Engineer: The target is an RNase III domain-containing protein from Pleosporaceae, possibly just one domain of it: MSLSFTSQVLEIEAIVDYVFSKKRLAAEAAQMAAPQIAFVEDNAFKVLYNNKRLAILGEAVLARELCSAWFRMRGSHDDALSPAQWTQLRNDLISNDALAHRGYTVGIDQVIITASSTPTVSPKMVAATFGAIIGAVHEDGGDAAVHKVMQHLGFFDHALLTVTSLFFHSHPQHEQRLVMH

The starting binder is a nanobody: QVQLQESGGGLVQAGGSLRLSCTVSGRTDDALMMGWFRQAAGKGREFVAAMDEELELTYHTDSVKGRFTISKDSAKNTMYLQMNSLKPEDTAVYYCAHKPPVDDDDSYDDLINWGQGTQVTVSS

Predicted starting complex, target first:
């Protein structure tokens, strides 16, 4: 890893509160300068590919984690959330606009590796990089790491996902549900 | 395809300066990165400095930072390594290096084009 990309990796780790074991995944997630760029590692020139594939993976990972939360959630009358409420969650939390807004708020726009000819970072670039970072977390640390990162970034703080279930409707012996807020 | 010709090596006293040149011919617009490596007698080849025009970035290994400066004259297709405050441990054969893009069907291509090398000797 070149010294210039080390700073982007460290900043990504701070944003997501996750330490990558494979630092190249974090660096690739930030790479939007060219189809390929070179860097120096272990006394050799190496290649860092753009983040497009990680972004595709991360979009699927975000949707799956959010959909699982929607599927398991119970409303105020112990009813399952509806498909319309899924559409609302998806639009509010993982649409391109939503990811861009959250990305600017947490500083993802500052970690993107861009070509010198790129005048400004666009919202579309921020949303894609957000996805790529989630894809990188998934490849490095699996579903458990993704869930912790999404919780850290506030994806589960939506009103539809914070309705408290106070009723213990299973047999009373030894089973309890966690109260979500 | 790409051909690299180094020049500027020689013998110099500790504390002195040298400027190495690498003239590039052939497919000069295909580089992802260009730079300098060095190899001291009995040791492996090590990175010294590199530049990437796309990112407008330069990189230097810690032991040469502040003393060596990499630059390019695009009109002459020539890359330079300005070496100041030279030390005996800088003694090595210095190689110009060129990293081309990787082919679509071989994402692990380690191809690096090398020059012939130029000897730098720093006497104490």
């Amino acid at each position: 890893m070149s010294l210039s990309f080390t700073s982007q990796v460290l900043e990504i780790e701070a944003i997501v509160d996750y330490v990558f074991s494979k630092k190249r995944l974090a660096a690739e997630a930030a790479q939007m300068a060219a189809p390929q760029i070179a860097f120096v590692e272990d006394n050799a020139f190496k290649v860092l590919y753009n983040n497009k594939r990680l972004a595709i993976l991360g979009e699927a990972v975000l949707a799956r984690e959010l959909c699982s939360a929607w599927f398991r959630m119970r409303g105020s009358h112990d009813d399952a959330l509806s498909p319309a409420q899924w559409t609302q969650l998806r639009n509010d939390l993982i649409s391109n606009d939503a990811l861009a807004h959250r990305g600017y708020t947490v500083g993802i726009d500052q970690v993107i590796i861009t070509a010198s000819s790129t005048p400004t970072v666009s919202p579309k670039m921020v949303a894609a990089t957000f996805g790529a970072i989630i894809g990188a977390v998934h490849e490095d640390g699996g579903d458990a790491a993704v869930h912790k990162v999404m919780q850290h970034l506030g994806f589960f703080d939506h009103a539809l996902l914070t309705v408290t279930s106070l009723f213990f409707h299973s047999h009373p012996q030894h089973e309890q549900r966690l109260v979500m807020h | 395809q790409v051909q690299l010709q180094e020049s500027g090596g020689g013998l110099v006293q500790a504390g002195g300066s040298l400027r190495l040149s690498c003239t590039v011919s052939g497919r000069t617009d295909d580089a992802l990165m260009m730079g300098w490596f060095r190899q001291a007698a009995g040791k492996g080849r090590e990175f010294v400095a590199a530049m990437d025009e796309e990112l407008e970035l330069t990189y230097h290994t810690d032991s040469v930072k502040g003393r060596f400066t990499i630059s390019k004259d695009s009109a002459k297709n020539t890359m330079y390594l300005q070496m100041n405050s030279l030390k005996p441990e800088d003694t090595a054969v210095y190689y110009c290096a060129h990293k081309p893009p990787v082919d679509d069907d071989d994402s692990y291509d380690d191809l690096i084009n090398w020059g012939q090398g130029t000897q730098v000797t720093v006497s104490s």

How does it sit?

Analyst: Every structure and outcome here is a computed prediction, with no assay behind it. Residues are numbered sequentially along each chain, not by an antibody scheme.

The nanobody gathers around the target's Phe45, on a strand, using Met33 from CDR1, Ala50 from CDR2, Ala97, Lys99 and Ile112 from CDR3, and framework residues Phe37 and Phe47. To one side, the binder's Leu32 and Val102 meet the target's Gln36. CDR2 also reaches the target's loops at Phe5, Ile113 and Ser116.

Engineer: Take leucine in place of the binder's Pro101, in CDR3. Is that candidate predicted to be stronger, weaker or unchanged?

Analyst: Much weaker, by prediction. Pro101 only grazes the target's Gln36, yet with leucine the binder has no reliable modelled placement. Proline restricts the backbone, so it may hold the loop in shape for its neighbour Val102, which hydrogen-bonds to Gln36.

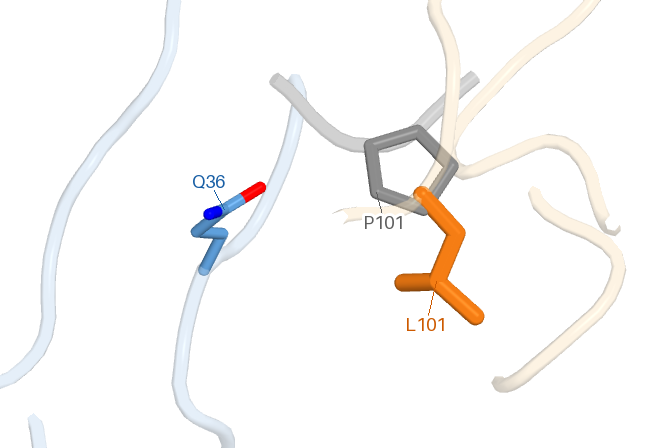
Leucine replacing Pro101 near the target's Gln36, with the old side chain gray, the new one orange and the target blue. The close-ups each come from a single predicted structure, whose polar contacts are dashed; the discussion ignores those that don't recur across predictions.

Engineer: In CDR2, put asparagine in place of Asp52, valine in place of Leu55 and glycine in place of Glu56. Is this candidate expected to bind worse?

Analyst: No, it is predicted to bind better, and it becomes the reference. Position 52 still just brushes the target's Ile37 and Ala38. Leu55 lies against the target's Phe5 and Ile113, whereas valine rests on Ile37, and glycine gives up most of the contact with Ser116. The binder's Met33 gains the target's Phe39, while its Arg45 and Phe47 make new contacts with Asn43. Shedding two negative charges may suit this largely nonpolar patch, but no mutation can be credited alone.

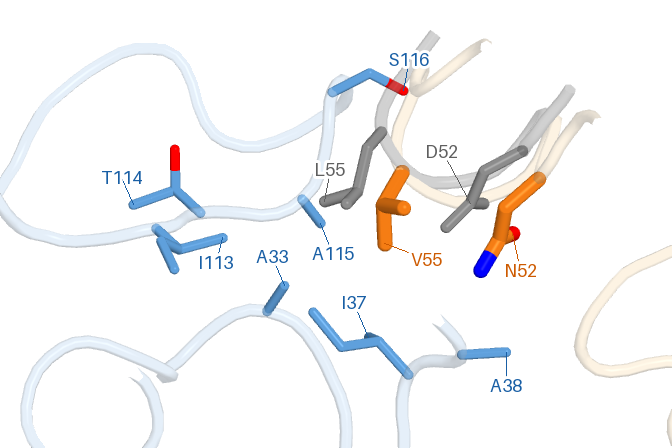
Valine at 55 and asparagine at 52, with target residues including Ile37, Ala38 and Ile113.

Engineer: How does phenylalanine in place of Leu57, also in CDR2, compare with the reference in predicted affinity?

Analyst: It matches closely, so the reference stays. Either side chain leans on the target's Phe5, and the aromatic ring brings no evident benefit. The binder's Arg45 loses its hydrogen bond to the target's Asn43, and its Tyr59 leaves Phe39, at little apparent cost.

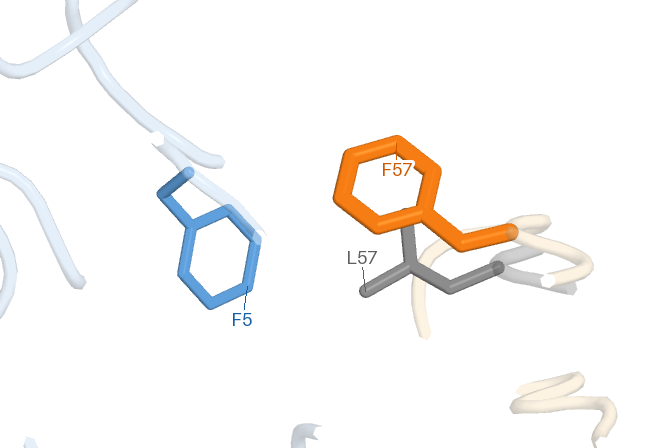
Phenylalanine replacing Leu57 beside the target's Phe5.

Engineer: Tyrosine in place of Pro101 together with tryptophan in place of Val102 would impair recognition. True?

Analyst: True, recognition is predicted to suffer. Tyrosine makes fuller contact with the target's Gln36 than proline does, but tryptophan loses valine's backbone hydrogen bond to Gln36 and its contact with Val47. The binder's Arg45 and Glu54 lose hydrogen bonds too. Two large rings may distort the loop, and losing the proline could again be part of the problem.

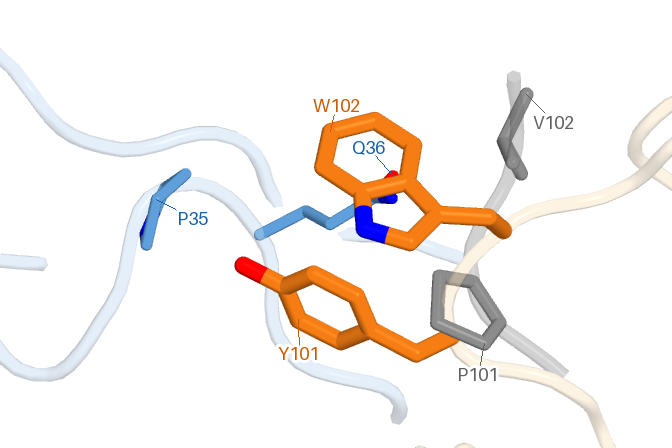
Tyrosine at 101 and tryptophan at 102 near the target's Pro35 and Gln36, with the old binder laid onto the new pose.

Engineer: Does isoleucine in place of Glu54, with lysine in place of Leu57, reduce binding?

Analyst: No, predicted binding increases, and this CDR2 pair joins the reference. Glu54 offers a backbone hydrogen bond to the target's Ser116. Isoleucine bonds to Ser116 backbone to backbone and also settles against Ala33 and Ala34, small nonpolar residues that should suit it better than a carboxylate. Lysine gives up leucine's contact with the target's Phe5, and the binder's Arg45 and Tyr59 lose contacts as well. Isoleucine looks the likelier source of the gain, though the pair is not separated.

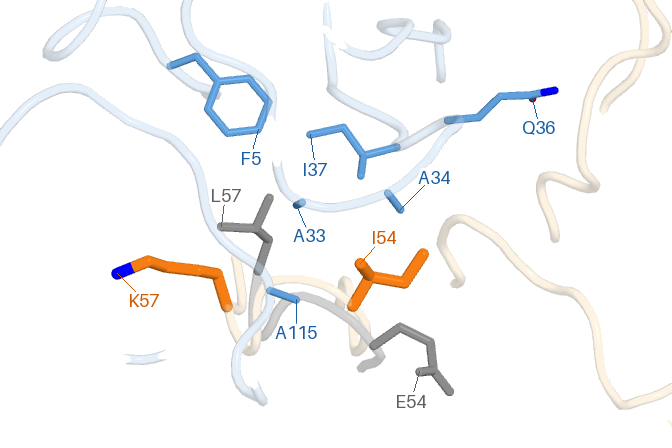
Isoleucine at 54 and lysine at 57, with target residues including Phe5, Ala33, Ala34 and Ile37.

Engineer: Sort arginine in place of the binder's Asn52: stronger, weaker or no change?

Analyst: Far weaker in the prediction. In the current reference, Asn52 hydrogen-bonds to the backbone of the target's Ala38. With arginine, no dependable complex emerges. Both aspartate and asparagine are accommodated here, so the likely trouble is a long, positively charged side chain in a space fitted to a short one.

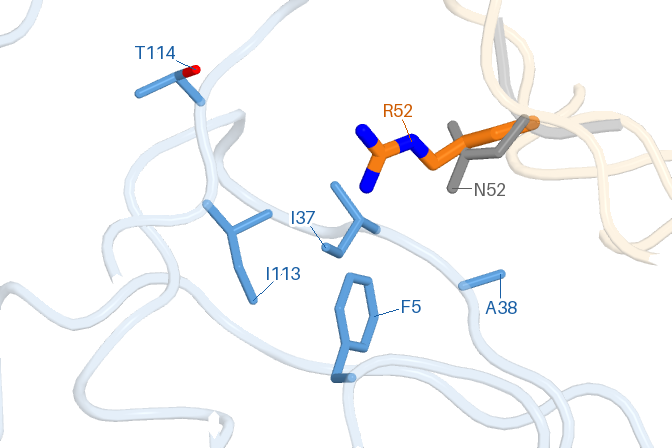
Arginine replacing Asn52, laid onto the earlier design's pose, near the target's Ile37, Ala38 and Ile113.

Engineer: Is the candidate with glycine in place of Asp109, in CDR3, going to bind worse?

Analyst: No, about equally in the prediction, and the reference is unchanged. Neither residue has a lasting contact with the target, which probably explains why removing this charge matters so little.

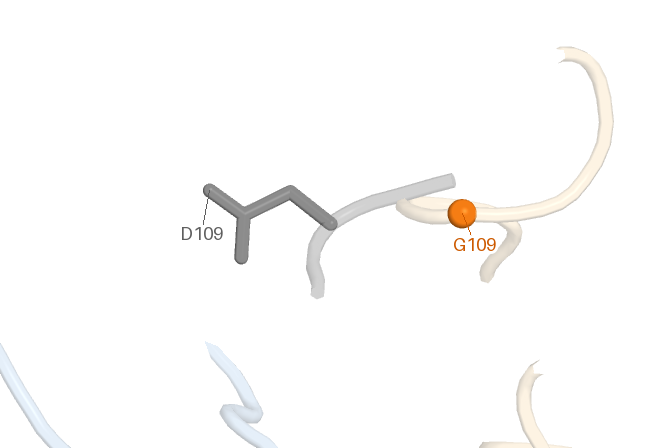
Glycine replacing Asp109, with the old binder laid onto the new pose and no target residue close enough to draw.

Engineer: How does leucine in place of Asp103, in the same loop, compare with the reference?

Analyst: Its predicted affinity is much the same, so it is not kept. Neither aspartate nor leucine engages the target steadily. A hydrophobic side chain presumably needs a surface to bury itself against before it can help.

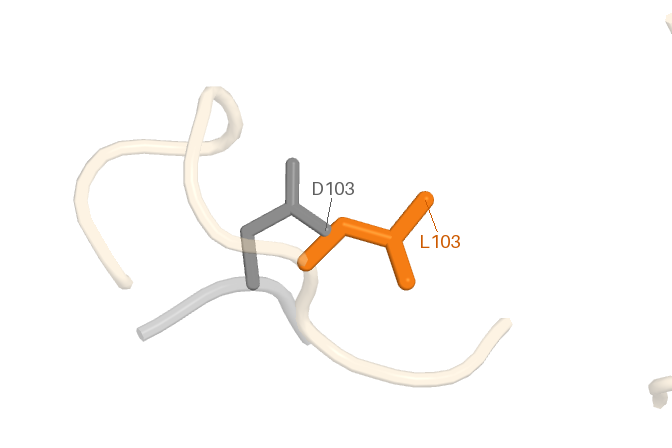
Leucine replacing Asp103, with no target residue close enough to draw.

Engineer: Consider proline in place of Leu32 in CDR1, plus arginine in place of Lys99 and asparagine in place of Tyr108 in CDR3. Would recognition be impaired?

Analyst: Yes, it is predicted to be. Proline loses leucine's contact with the target's Gln36. Arginine still lies against the target's Phe45, but the binder's Ala97 no longer does. Position 108 has no stable contact either way. The binder's Asp104 and Asp105 gain backbone hydrogen bonds to the target's Tyr49, and its Ile54 reaches Ala115, without making up the loss. Poorer packing at Gln36 and Phe45 is a plausible cause, though the blame cannot be divided.

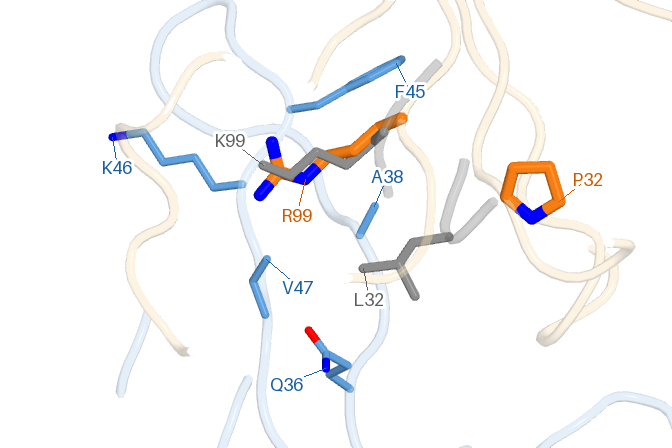
Arginine at 99 and proline at 32, with target residues including Gln36, Phe45 and Val47.

Engineer: Does isoleucine in place of the binder's Val102 reduce binding?

Analyst: No, predicted binding holds, and valine stays. Isoleucine preserves the backbone hydrogen bond to the target's Gln36 and the contact with Val47, which the binder's Leu32 now touches too. Either of these similar branched side chains seems to do the job.

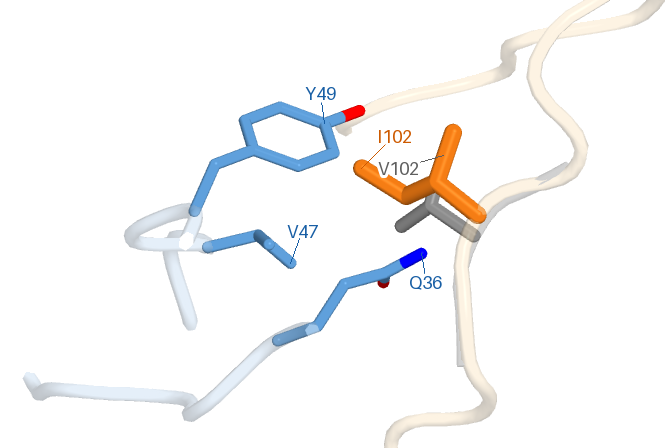
Isoleucine replacing Val102 beside the target's Gln36, Val47 and Tyr49.

Engineer: Which bin takes alanine in place of Met33, serine in place of Lys99 and glutamate in place of Tyr108: stronger, weaker or no change?

Analyst: Weaker, as predicted binding goes. The binder's Met33 spans the target's Ala38, Phe39, Val40 and Phe45, while alanine reaches only Phe45. Serine still touches that ring, but the binder's Phe47 loses it, and position 108 remains without steady contact. The binder's Leu32 and Val55 pick up contacts elsewhere. I suspect that shortening two side chains leaves the hydrophobic centre underfilled, although no mutation is isolated.

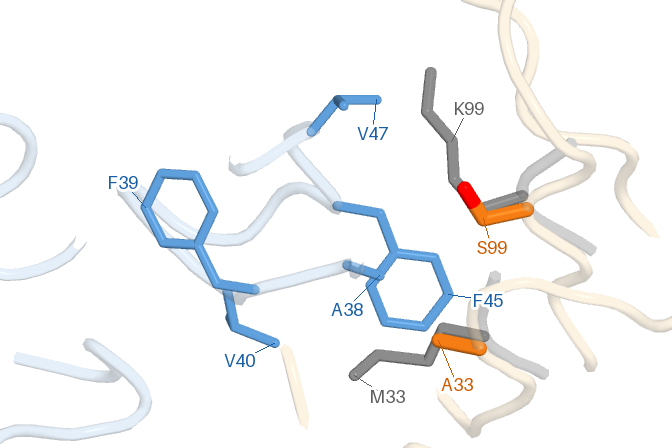
Alanine at 33 and serine at 99, with the target's Ala38, Phe39, Val40, Phe45 and Val47.

Engineer: Will the candidate with leucine in place of Glu53, in CDR2, bind worse?

Analyst: No, better according to the prediction, so it is the new reference. Glutamate only skims the target's Ser116, and leucine has no persistent contact. The binder's Val55 gains the target's Ile113, while its Val102 loses Val47. These contacts do not really explain the gain. Removing a charge or shifting the loop might contribute.

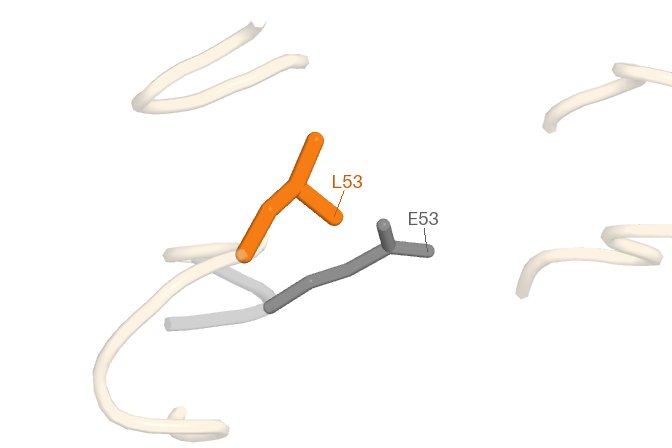
Leucine replacing Glu53, with no target residue close enough to draw.

Engineer: How does methionine in place of the binder's Ile54 compare?

Analyst: It falls far short of the reference in predicted affinity. Isoleucine now nestles against the target's Ala33 and Ile37 while bonding to the Ser116 backbone. Methionine loses that bond and makes only glancing contacts with Ala34, Ile37, Ala115 and Ser116. The binder's Phe37 also leaves the target's Ala44, though its Tyr59 gains Val40. Hydrophobicity alone seems insufficient, and a compact, branched shape may matter.

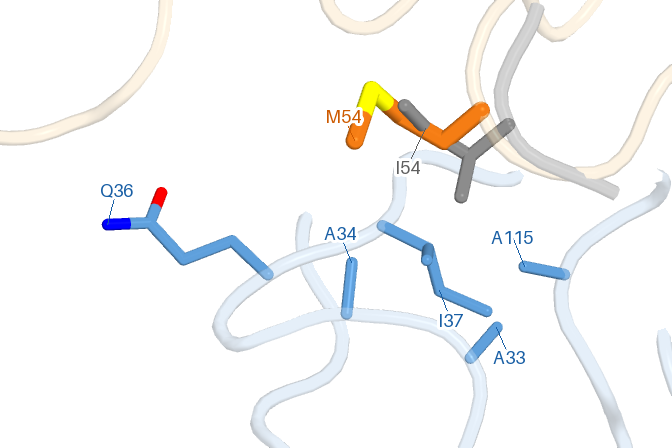
Methionine replacing Ile54 among the target's Ala33, Ala34, Gln36, Ile37 and Ala115.

Engineer: Valine in place of Ile54, with alanine in place of Gly56, would impair recognition. True?

Analyst: True, predicted recognition declines. Valine keeps the contacts with the target's Ala33 and Ile37 and the Ser116 bond, and alanine, like glycine, just brushes Ser116. The binder's Val55 slips off Ile37, while its Val102 regains Val47. Valine may fill the site less fully, or alanine may restrict a turn that glycine allows. This candidate cannot distinguish the two.

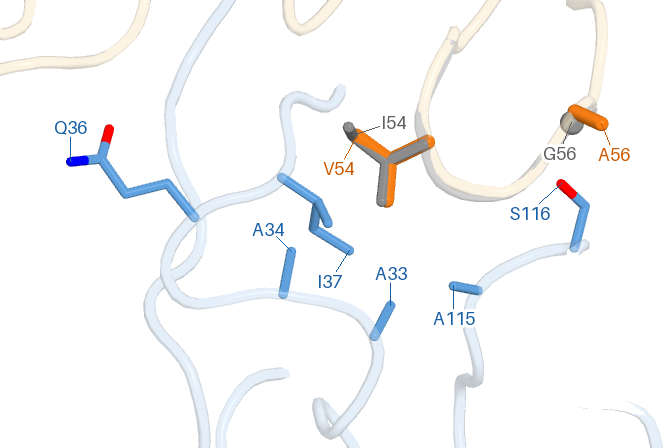
Valine at 54 and alanine at 56, with target residues including Ala33, Ile37 and Ser116.

Engineer: Does leucine in place of both Ile54 and CDR3's Ala97 reduce binding?

Analyst: Yes, the predicted drop is large. No trustworthy placement remains to show either Ile54's contacts or Ala97's contact with the target's Phe45. Leucine branches farther from the backbone than isoleucine and may fit poorly at 54, while at 97 it could crowd Phe45. Either or both could be responsible.

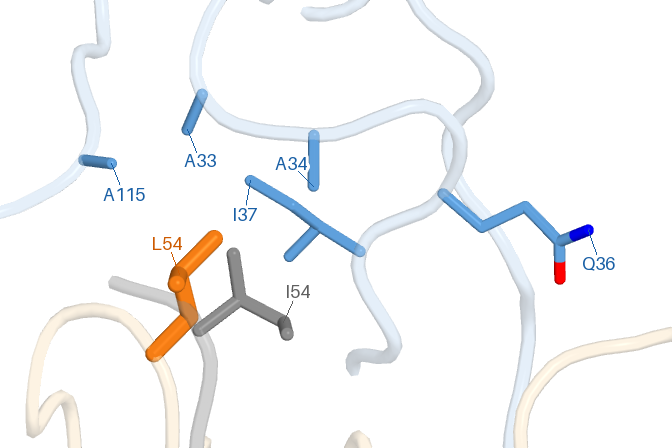
Leucine replacing Ile54, with the target's Ala33, Ala34, Gln36, Ile37 and Ala115.

Engineer: Which design comes out best overall?

Analyst: The one carrying Asn52, Leu53, Ile54, Val55, Gly56 and Lys57, all in CDR2. It is predicted to bind far better than the start, with a confidently modelled interface: QVQLQESGGGLVQAGGSLRLSCTVSGRTDDALMMGWFRQAAGKGREFVAAMNLIVGKTYHTDSVKGRFTISKDSAKNTMYLQMNSLKPEDTAVYYCAHKPPVDDDDSYDDLINWGQGTQVTVSS

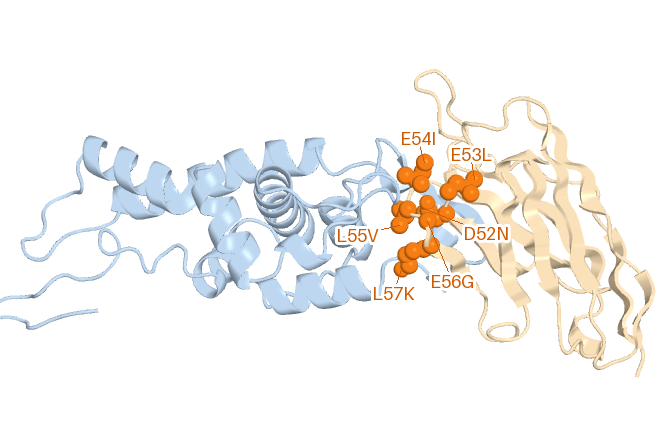
The whole final complex, with the target pale blue, the binder pale orange and side chains that differ from the start as orange spheres.

Engineer: What does this target want from a binder?

Analyst: The predictions favor a close nonpolar enclosure for the target's Phe45, made by the binder's Met33, Phe37, Phe47, Ala50, Ala97, Ile112 and Lys99, presumably through its hydrocarbon stem. In CDR2 they favor a short polar residue at 52, where asparagine bonds to the target's Ala38 backbone, and isoleucine at 54, against Ala33 and Ile37 with a backbone bond to Ser116. Val55 covers the target's Ile37 and Ile113, alongside a flexible Gly56, and leucine does better than glutamate at 53. Near the target's Gln36, they favor keeping the binder's Leu32 and Pro101, with valine or isoleucine at 102.

They argue against arginine at 52, methionine at 54 and leucine at 101. More tentatively, since those mutations come in groups, they discourage shrinking or enlarging the side chains around Phe45 and putting large rings at 101 and 102. The swaps at 103 and 109, which make no steady contact with the target, change little.